Scientist: The target is a thioesterase domain-containing protein from Helcococcus kunzii, possibly just one domain of it: MENKNLKLLTVFDNYEIIKLEKDTAIVKTIVEKSNLNLYENAHGGYLFALCDSVSGYVFIGNGTDVVTLSSSINYIKGAKLGDELTITAKILHNGRNTKVVDTQITNQDDRLIVKSTFTMYPIKK

The starting binder is a nanobody: QVQLVESGGGLVQAEGSLRLSCLVSGDIGRDYILGWYRQAPGKQREFVARIWSFGWTEYADSVRGRFTISKDNSKKTLYLQMGSLQPEDTAVYYCRLAGVDEYWGQGTQVTVSS

Predicted complex (target, then binder):
Amino acid sequence: MENKNLKLLTVFDNYEIIKLEKDTAIVKTIVEKSNLNLYENAHGGYLFALCDSVSGYVFIGNGTDVVTLSSSINYIKGAKLGDELTITAKILHNGRNTKVVDTQITNQDDRLIVKSTFTMYPIKK
Amino acid sequence: QVQLVESGGGLVQAEGSLRLSCLVSGDIGRDYILGWYRQAPGKQREFVARIWSFGWTEYADSVRGRFTISKDNSKKTLYLQMGSLQPEDTAVYYCRLAGVDEYWGQGTQVTVSS
């Protein structure tokens, strides 16, 4: 198993890697003031960055370097300052050249914040 | 409509075991979180355990190692196996479905005698 202290989420520094298995990654973070938009909700770009980072991590943490090829994201519910977010990435398809990941964010009350799908592409090291 | 019906509560002596069941009816989709919560007299409802649709589980610190959450998709049933029960586990236990929408069962009483 790779070192859990790898710098996989460089967009923010307040995360905790909860679990990494062959096809699943679980990460938690807390929404901070710098993550808010003008309406005091977690910024859509911040939420996207969480999903993108964890979608990559489920491969990179298991030894496969990837970049994001494409994604689809739906913002279901807002997140507020102090919310504890759980980001879960689940591999749906792990092909040689094309990898597909379902990634979602839920809050401390298990309410869905974001639902997303990422297509990842392997790269040479 | 989604309905959640708990069963399996009762009176049990300390250090005993009990298994709660929650029958889930209706279409709950694929992206759900099922869980157990409890409320002791005079206290706020508190989280006990949850299980994601893909099988990952989490537990409150107070029950970790003693309780096990599980589900049987073919029977559409959520379980809570409770072991090493103590008087402080006495509460009404509620089944919850969460995610996009939220549903609660009616609760089942668990009483642990010393």

Where do they meet?

Colleague: On target strands carrying I18, K19, I26, K28, T86, T88, K90, Q104, T106 and K115, and a loop running through D109, D110, R111 and L112. Numbering is sequential along each chain, with no antibody scheme. All structures and effects here come from computer prediction, not measurement. Each mutant is compared with the baseline, the best design so far.

Scientist: What does F54→V + W56→Y do in the binder's CDR2?

Colleague: Predicted affinity increases, and this becomes the baseline. F54 lies against target T88, whereas V54 reaches T24 and K90. Y56 keeps tryptophan's contacts with target I18, K19 and I26, so a smaller ring seems sufficient there. Binder D31 also ends up near the like-charged target D102. Neither swap can be credited alone.

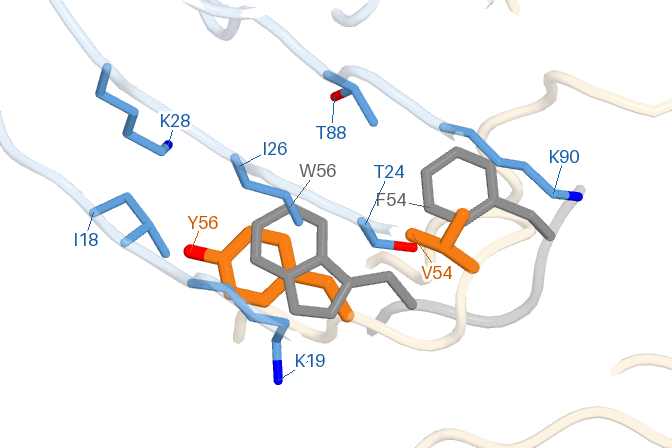
F54→V + W56→Y near target I18, K19, T24, I26, T88 and K90, with old side chains gray, new ones orange and target residues blue. Each close-up shows one of several predicted models, with close polar atoms joined by dashes; the text counts only contacts that most of the models share.

Scientist: And I33→R in CDR1 + R50→H in CDR2?

Colleague: Predicted binding is much weaker, and the nanobody can no longer be placed reliably. In the baseline, I33 rests against target T106 and D110, while R50 forms a salt bridge with D110 and a hydrogen bond to the Q108 backbone. Histidine is shorter and mostly neutral, so it probably cannot replace that bridge.

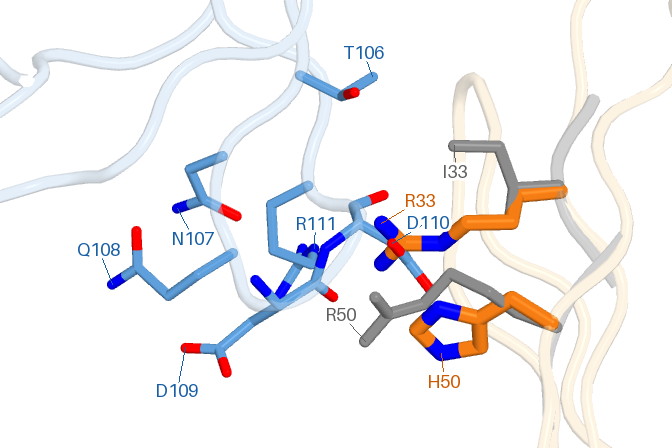
I33→R + R50→H overlaid on the baseline pose, near target T106, Q108 and D110.

Scientist: How about R50→K + R96→G, which reaches into CDR3?

Colleague: Computed binding goes down sharply, with no dependable arrangement for the complex. Both arginines pair with target D110, and R96 also hydrogen-bonds to the D109 backbone. Lysine keeps a positive charge, while glycine removes the side chain altogether, making it the likelier culprit.

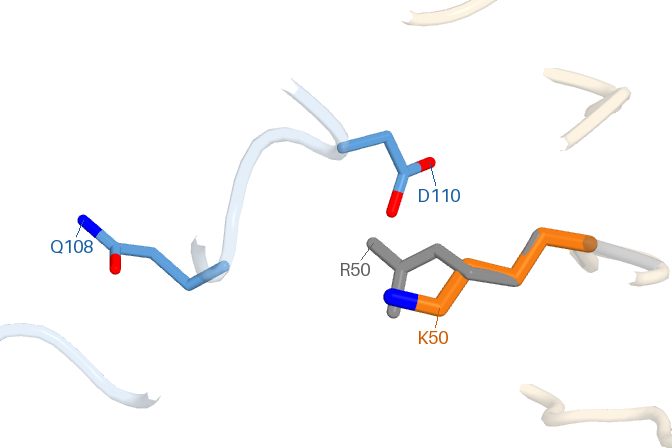
R50→K overlaid on the baseline pose, near target Q108 and D110.

Scientist: What happens with E58→K in CDR2 + A98→H in CDR3?

Colleague: The pair is predicted to be very damaging, and the binding geometry becomes uncertain. E58 makes a salt bridge with target K28, so lysine would set like charges face to face. A98 sits against target D110, where a ring may not fit.

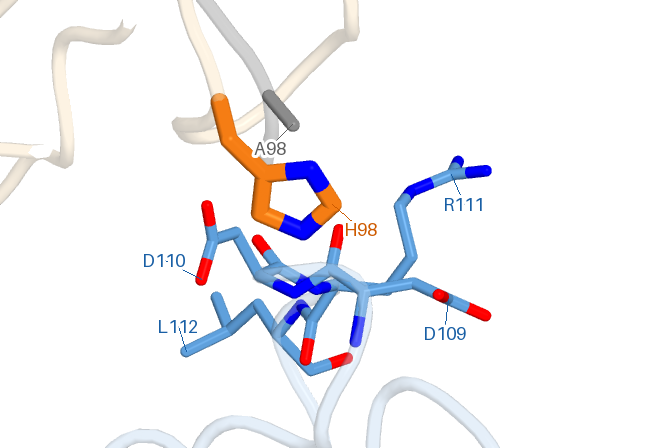
A98→H overlaid on the baseline pose, beside target D109 to L112.

Scientist: And R30→K in CDR1 + V100→W in CDR3?

Colleague: Predicted affinity decreases. K30 preserves the salt bridge to target D102. W100 keeps valine's contact with target L112 and adds I76 and K115, and binder D31 settles against K115. However, the hydrogen bonds from the backbones of binder positions 99 and 100 to target R111 disappear, which may outweigh the extra surface.

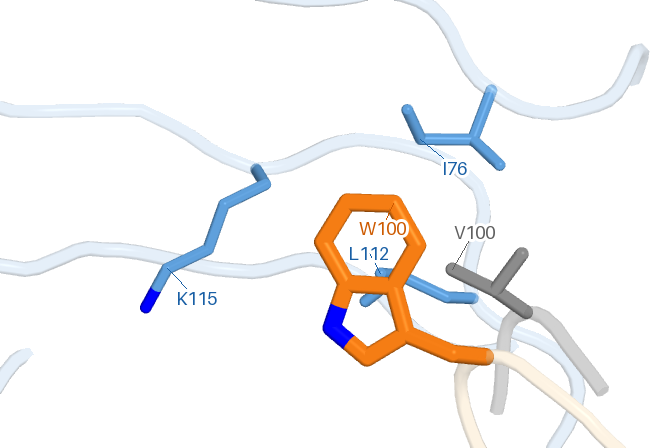
V100→W with target I76, L112 and K115.

Scientist: What about I33→Y + E58→D?

Colleague: This mutant is predicted to impair binding severely, and its position on the target is unresolved. Tyrosine may be too bulky for isoleucine's place against target T106 and D110. Aspartate keeps the negative charge but, being one carbon shorter, might fall short of target K28.

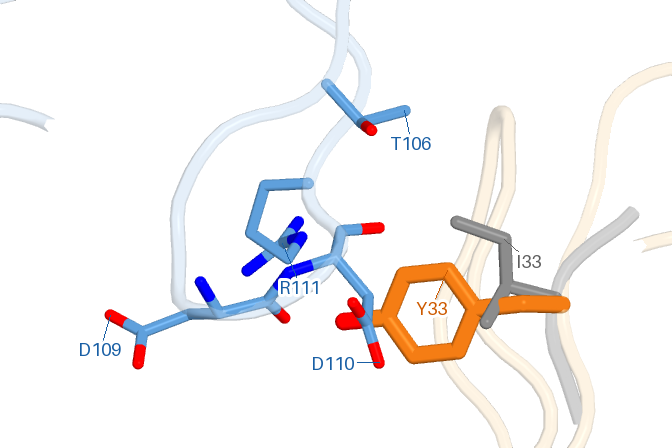
I33→Y overlaid on the baseline pose, near target T106 and D110.

Scientist: How does R50→K + W52→Y fare in CDR2?

Colleague: Predicted binding is stronger, so both swaps join the baseline. K50 keeps the salt bridge to target D110, though not the bond to Q108, and Y52 touches target T86 as tryptophan does. Binder D31 nestles against target K115, and binder R96 is no longer close to the positive target R111, perhaps easing repulsion. Since lysine is accommodated here, R96→G looks more responsible for the earlier loss.

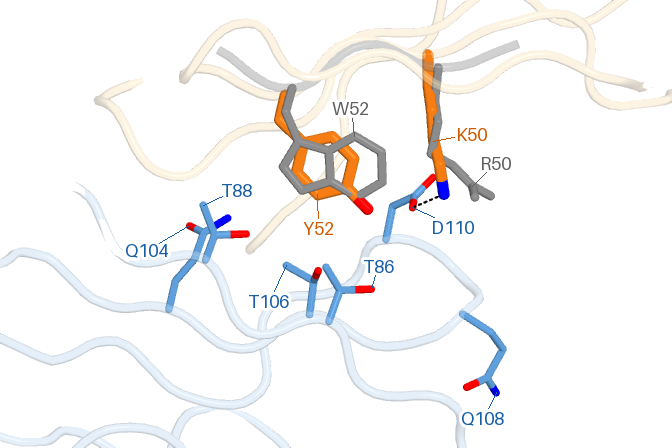
R50→K + W52→Y with target T86, Q108 and D110.

Scientist: What of R96→N + A98→D in CDR3?

Colleague: Predicted affinity falls steeply, and no trustworthy complex emerges. Asparagine cannot supply arginine's salt bridge to target D110, and aspartate would put a negative charge where alanine touches that same acid.

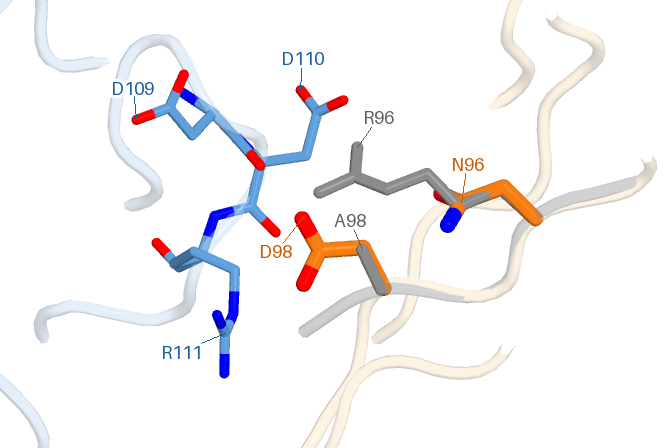
R96→N + A98→D overlaid on the baseline pose, near target D109, D110 and R111.

Scientist: And R96→Y + G99→S?

Colleague: Computed binding drops a long way, leaving the docking in doubt. Tyrosine lacks the charge that pairs R96 with target D110. G99 hydrogen-bonds backbone to backbone with target D110 and L112, and also bonds to R111. Such a close approach may need glycine's small size or flexibility.

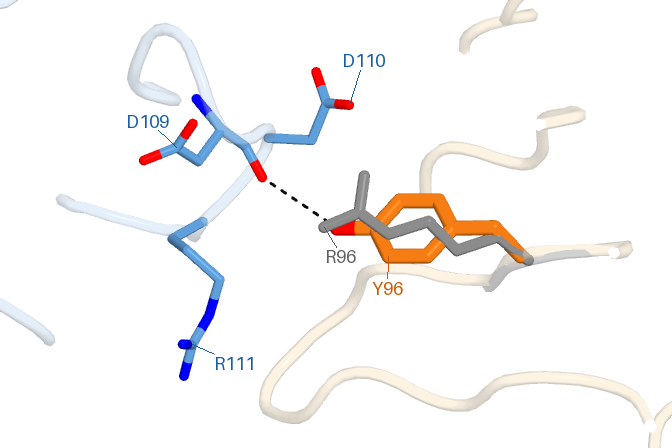
R96→Y with target D109, D110 and R111.

Scientist: What does A98→R + V100→D do?

Colleague: It is predicted to be highly damaging, with no settled binding mode. Arginine might seem a natural partner for target D110, but there may be room only for something like alanine. Aspartate would replace valine's nonpolar contact with target L112 with a charge that is costly to bury.

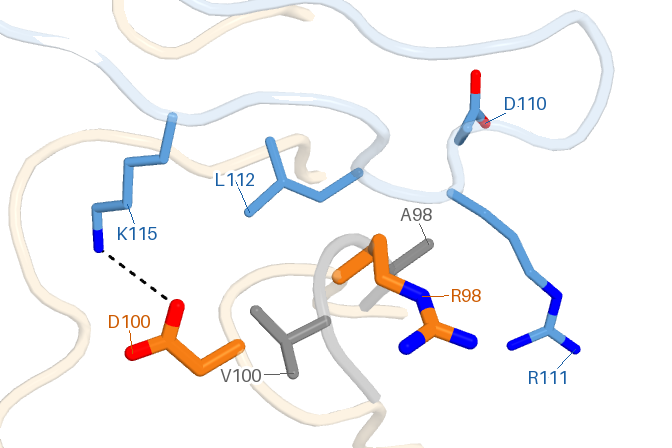
A98→R + V100→D with target D110, R111, L112 and K115.

Scientist: How about I33→R + V100→I?

Colleague: Predicted binding is far weaker. R33 forms a salt bridge with target D110 but loses T106, while I100 keeps valine's contacts. Binder Y52 gains target I26, yet binder V54 leaves T88, which it touches in the baseline, and G99 loses its backbone bond to D110. I infer that another charge around D110 disturbs the fit more than it helps.

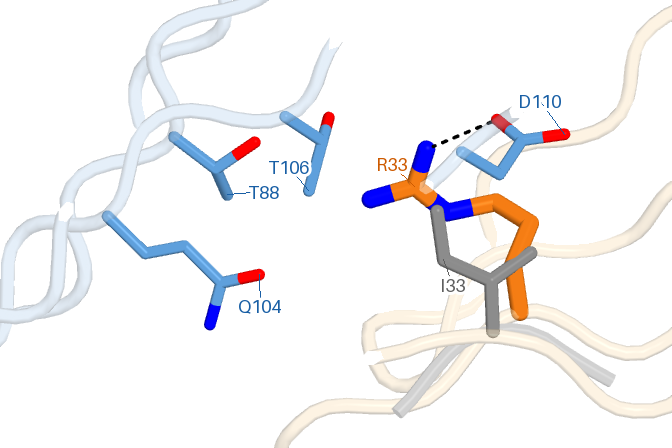
I33→R with target T88, Q104, T106 and D110.

Scientist: And Y52→S + G99→E?

Colleague: Predicted affinity decreases greatly, and the nanobody's placement is unclear. Serine gives up the ring that covers target T86. Glutamate would add bulk and negative charge where glycine's backbone meets the loop around target D110. Either could be responsible.

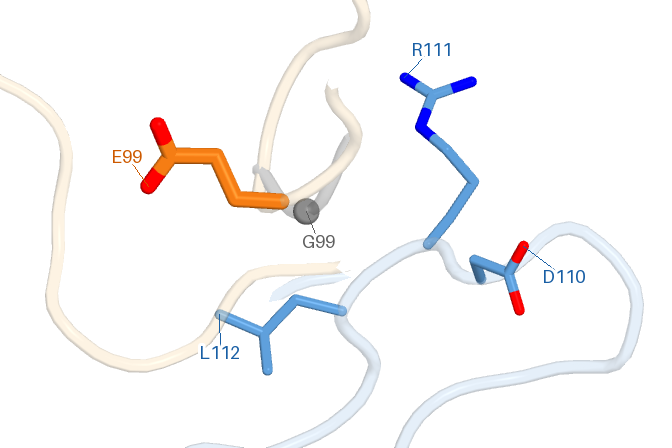
G99→E with target D110, R111 and L112.

Scientist: What happens with R30→E + D31→G in CDR1?

Colleague: The pair is predicted to improve binding and is carried forward. Salt bridges from R30 to target D102 and from D31 to target K115 both vanish, but so does the like-charge approach of D31 to D102. E30 now leans on K115, and G31 only grazes target Q104, L112 and K115. Binder Y52 gains target T88, while V54 loses T24 and T88, and V100 loses L112. Relieved repulsion may help, though the contacts don't fully explain the gain.

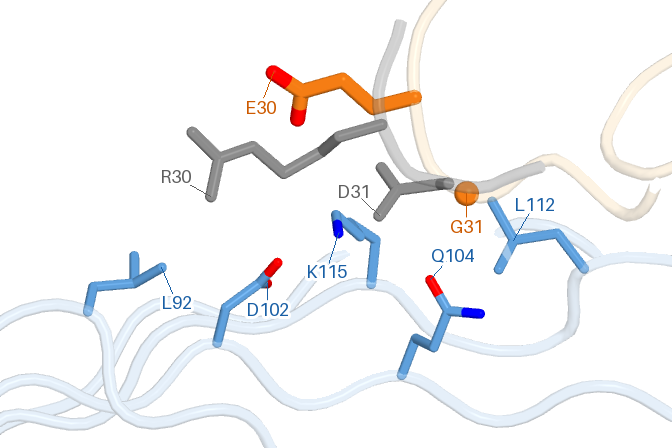
R30→E + D31→G with target D102, Q104, L112 and K115.

Scientist: What about Y52→A + G99→N?

Colleague: Computed binding goes down heavily, without a credible bound position. Alanine is probably too small to span target T86 and T88 as tyrosine does. Asparagine, like serine and glutamate, may obstruct the backbone pairing with target D110 and L112.

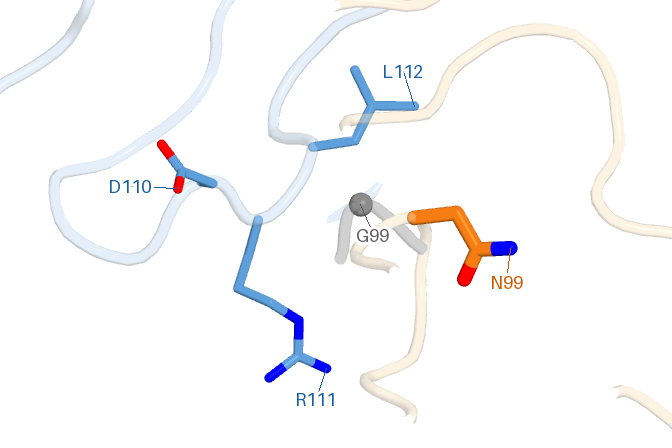
G99→N with target D110, R111 and L112.

Scientist: And Y52→R + Y56→F?

Colleague: This mutant is predicted to impair binding. R52 keeps target T86 and hydrogen-bonds to T106, but loses T88. F56 holds the same contacts with target I18, K19 and I26 without the hydroxyl. Binder V54 and V100 regain target T88 and L112, respectively. Losing the flat ring at 52 may be the cost, but the contacts don't settle it.

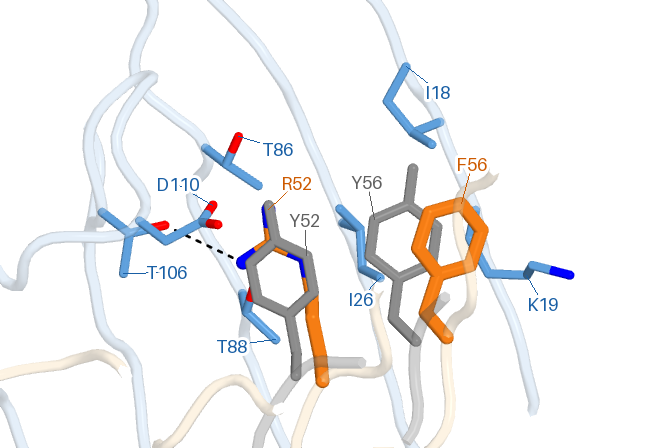
Y52→R + Y56→F with target I18, K19, I26, T86, T88 and T106.

Scientist: How does Y52→T + A98→R do?

Colleague: Predicted binding is much weaker, and the model is unsure where the binder sits. Threonine offers far less surface to target T86 and T88 than tyrosine, and arginine again risks crowding target D110.

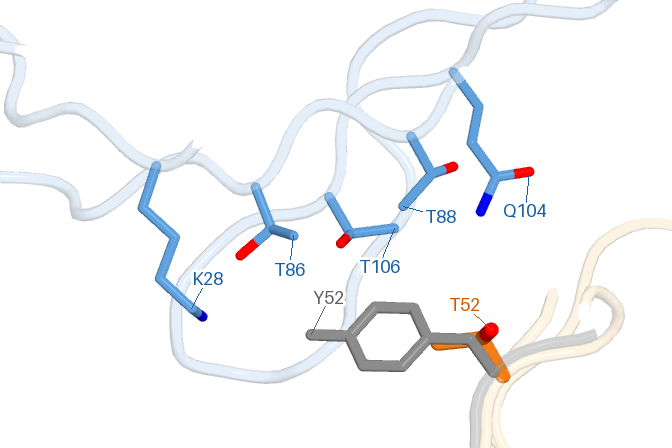
Y52→T overlaid on the baseline pose, near target T86, T88 and T106.

Scientist: And G31→I + Y52→L?

Colleague: Predicted affinity decreases substantially. I31 makes fuller contact with target K115 than glycine does, but L52 loses target T86 and only brushes T88. That suggests a nonpolar side chain alone cannot stand in for the ring, although I31 may share the blame.

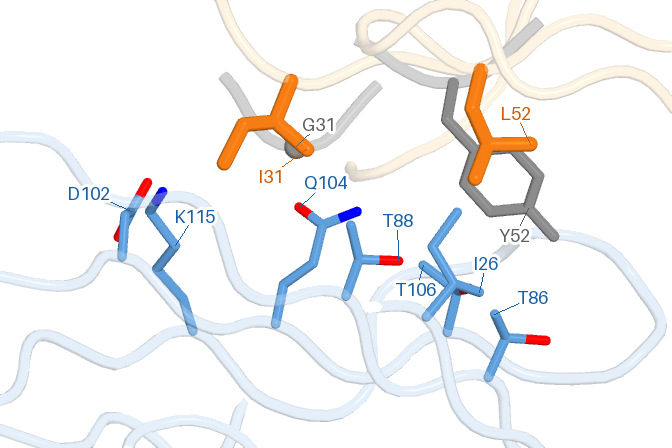
G31→I + Y52→L with target T86, T88, Q104 and K115.

Scientist: Which design is best overall?

Colleague: The one carrying R30→E + D31→G + R50→K + W52→Y + F54→V + W56→Y. Its predicted binding is far stronger than the starting design's, and its interface is modelled with confidence: QVQLVESGGGLVQAEGSLRLSCLVSGDIGEGYILGWYRQAPGKQREFVAKIYSVGYTEYADSVRGRFTISKDNSKKTLYLQMGSLQPEDTAVYYCRLAGVDEYWGQGTQVTVSS

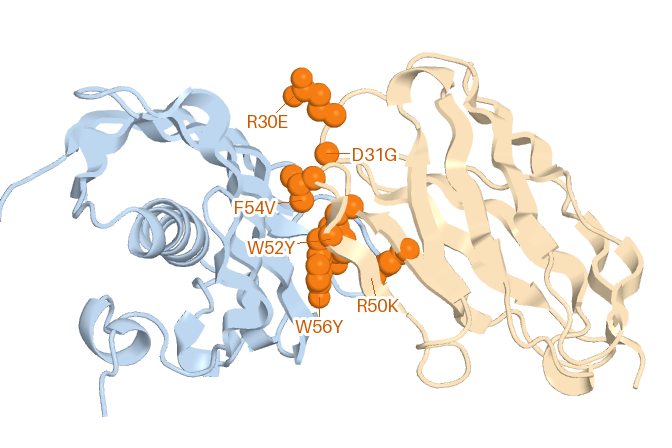
The final complex, with the target pale blue, the binder pale orange and the changed side chains as orange spheres.

Scientist: So what does this target want from a binder?

Colleague: The predictions favor an interface built around target D110. Binder K50 and R96 supply positive charges, I33 and A98 make compact nonpolar contacts, and the backbones of G99 and V100 hydrogen-bond to the surrounding target loop.

On the strands, they favor aromatic rings, with binder Y52 over target T86 and T88, and Y56 against I18, K19 and I26. Binder V54 touches target K90, and E58 offers a long acidic side chain to K28. In CDR1, the preferred pair is E30 with G31, near target K115.

They argue against removing the charge at binder position 96, enlarging 33, 98 or 99, dropping the ring at 52, shortening or reversing the acid at 58, and putting bulk or charge at 100. Because the swaps come in pairs, each of these preferences is an inference. An added salt bridge or a broader contact is not enough: the mutants that lose backbone bonds to the target loop in exchange have weaker predicted binding.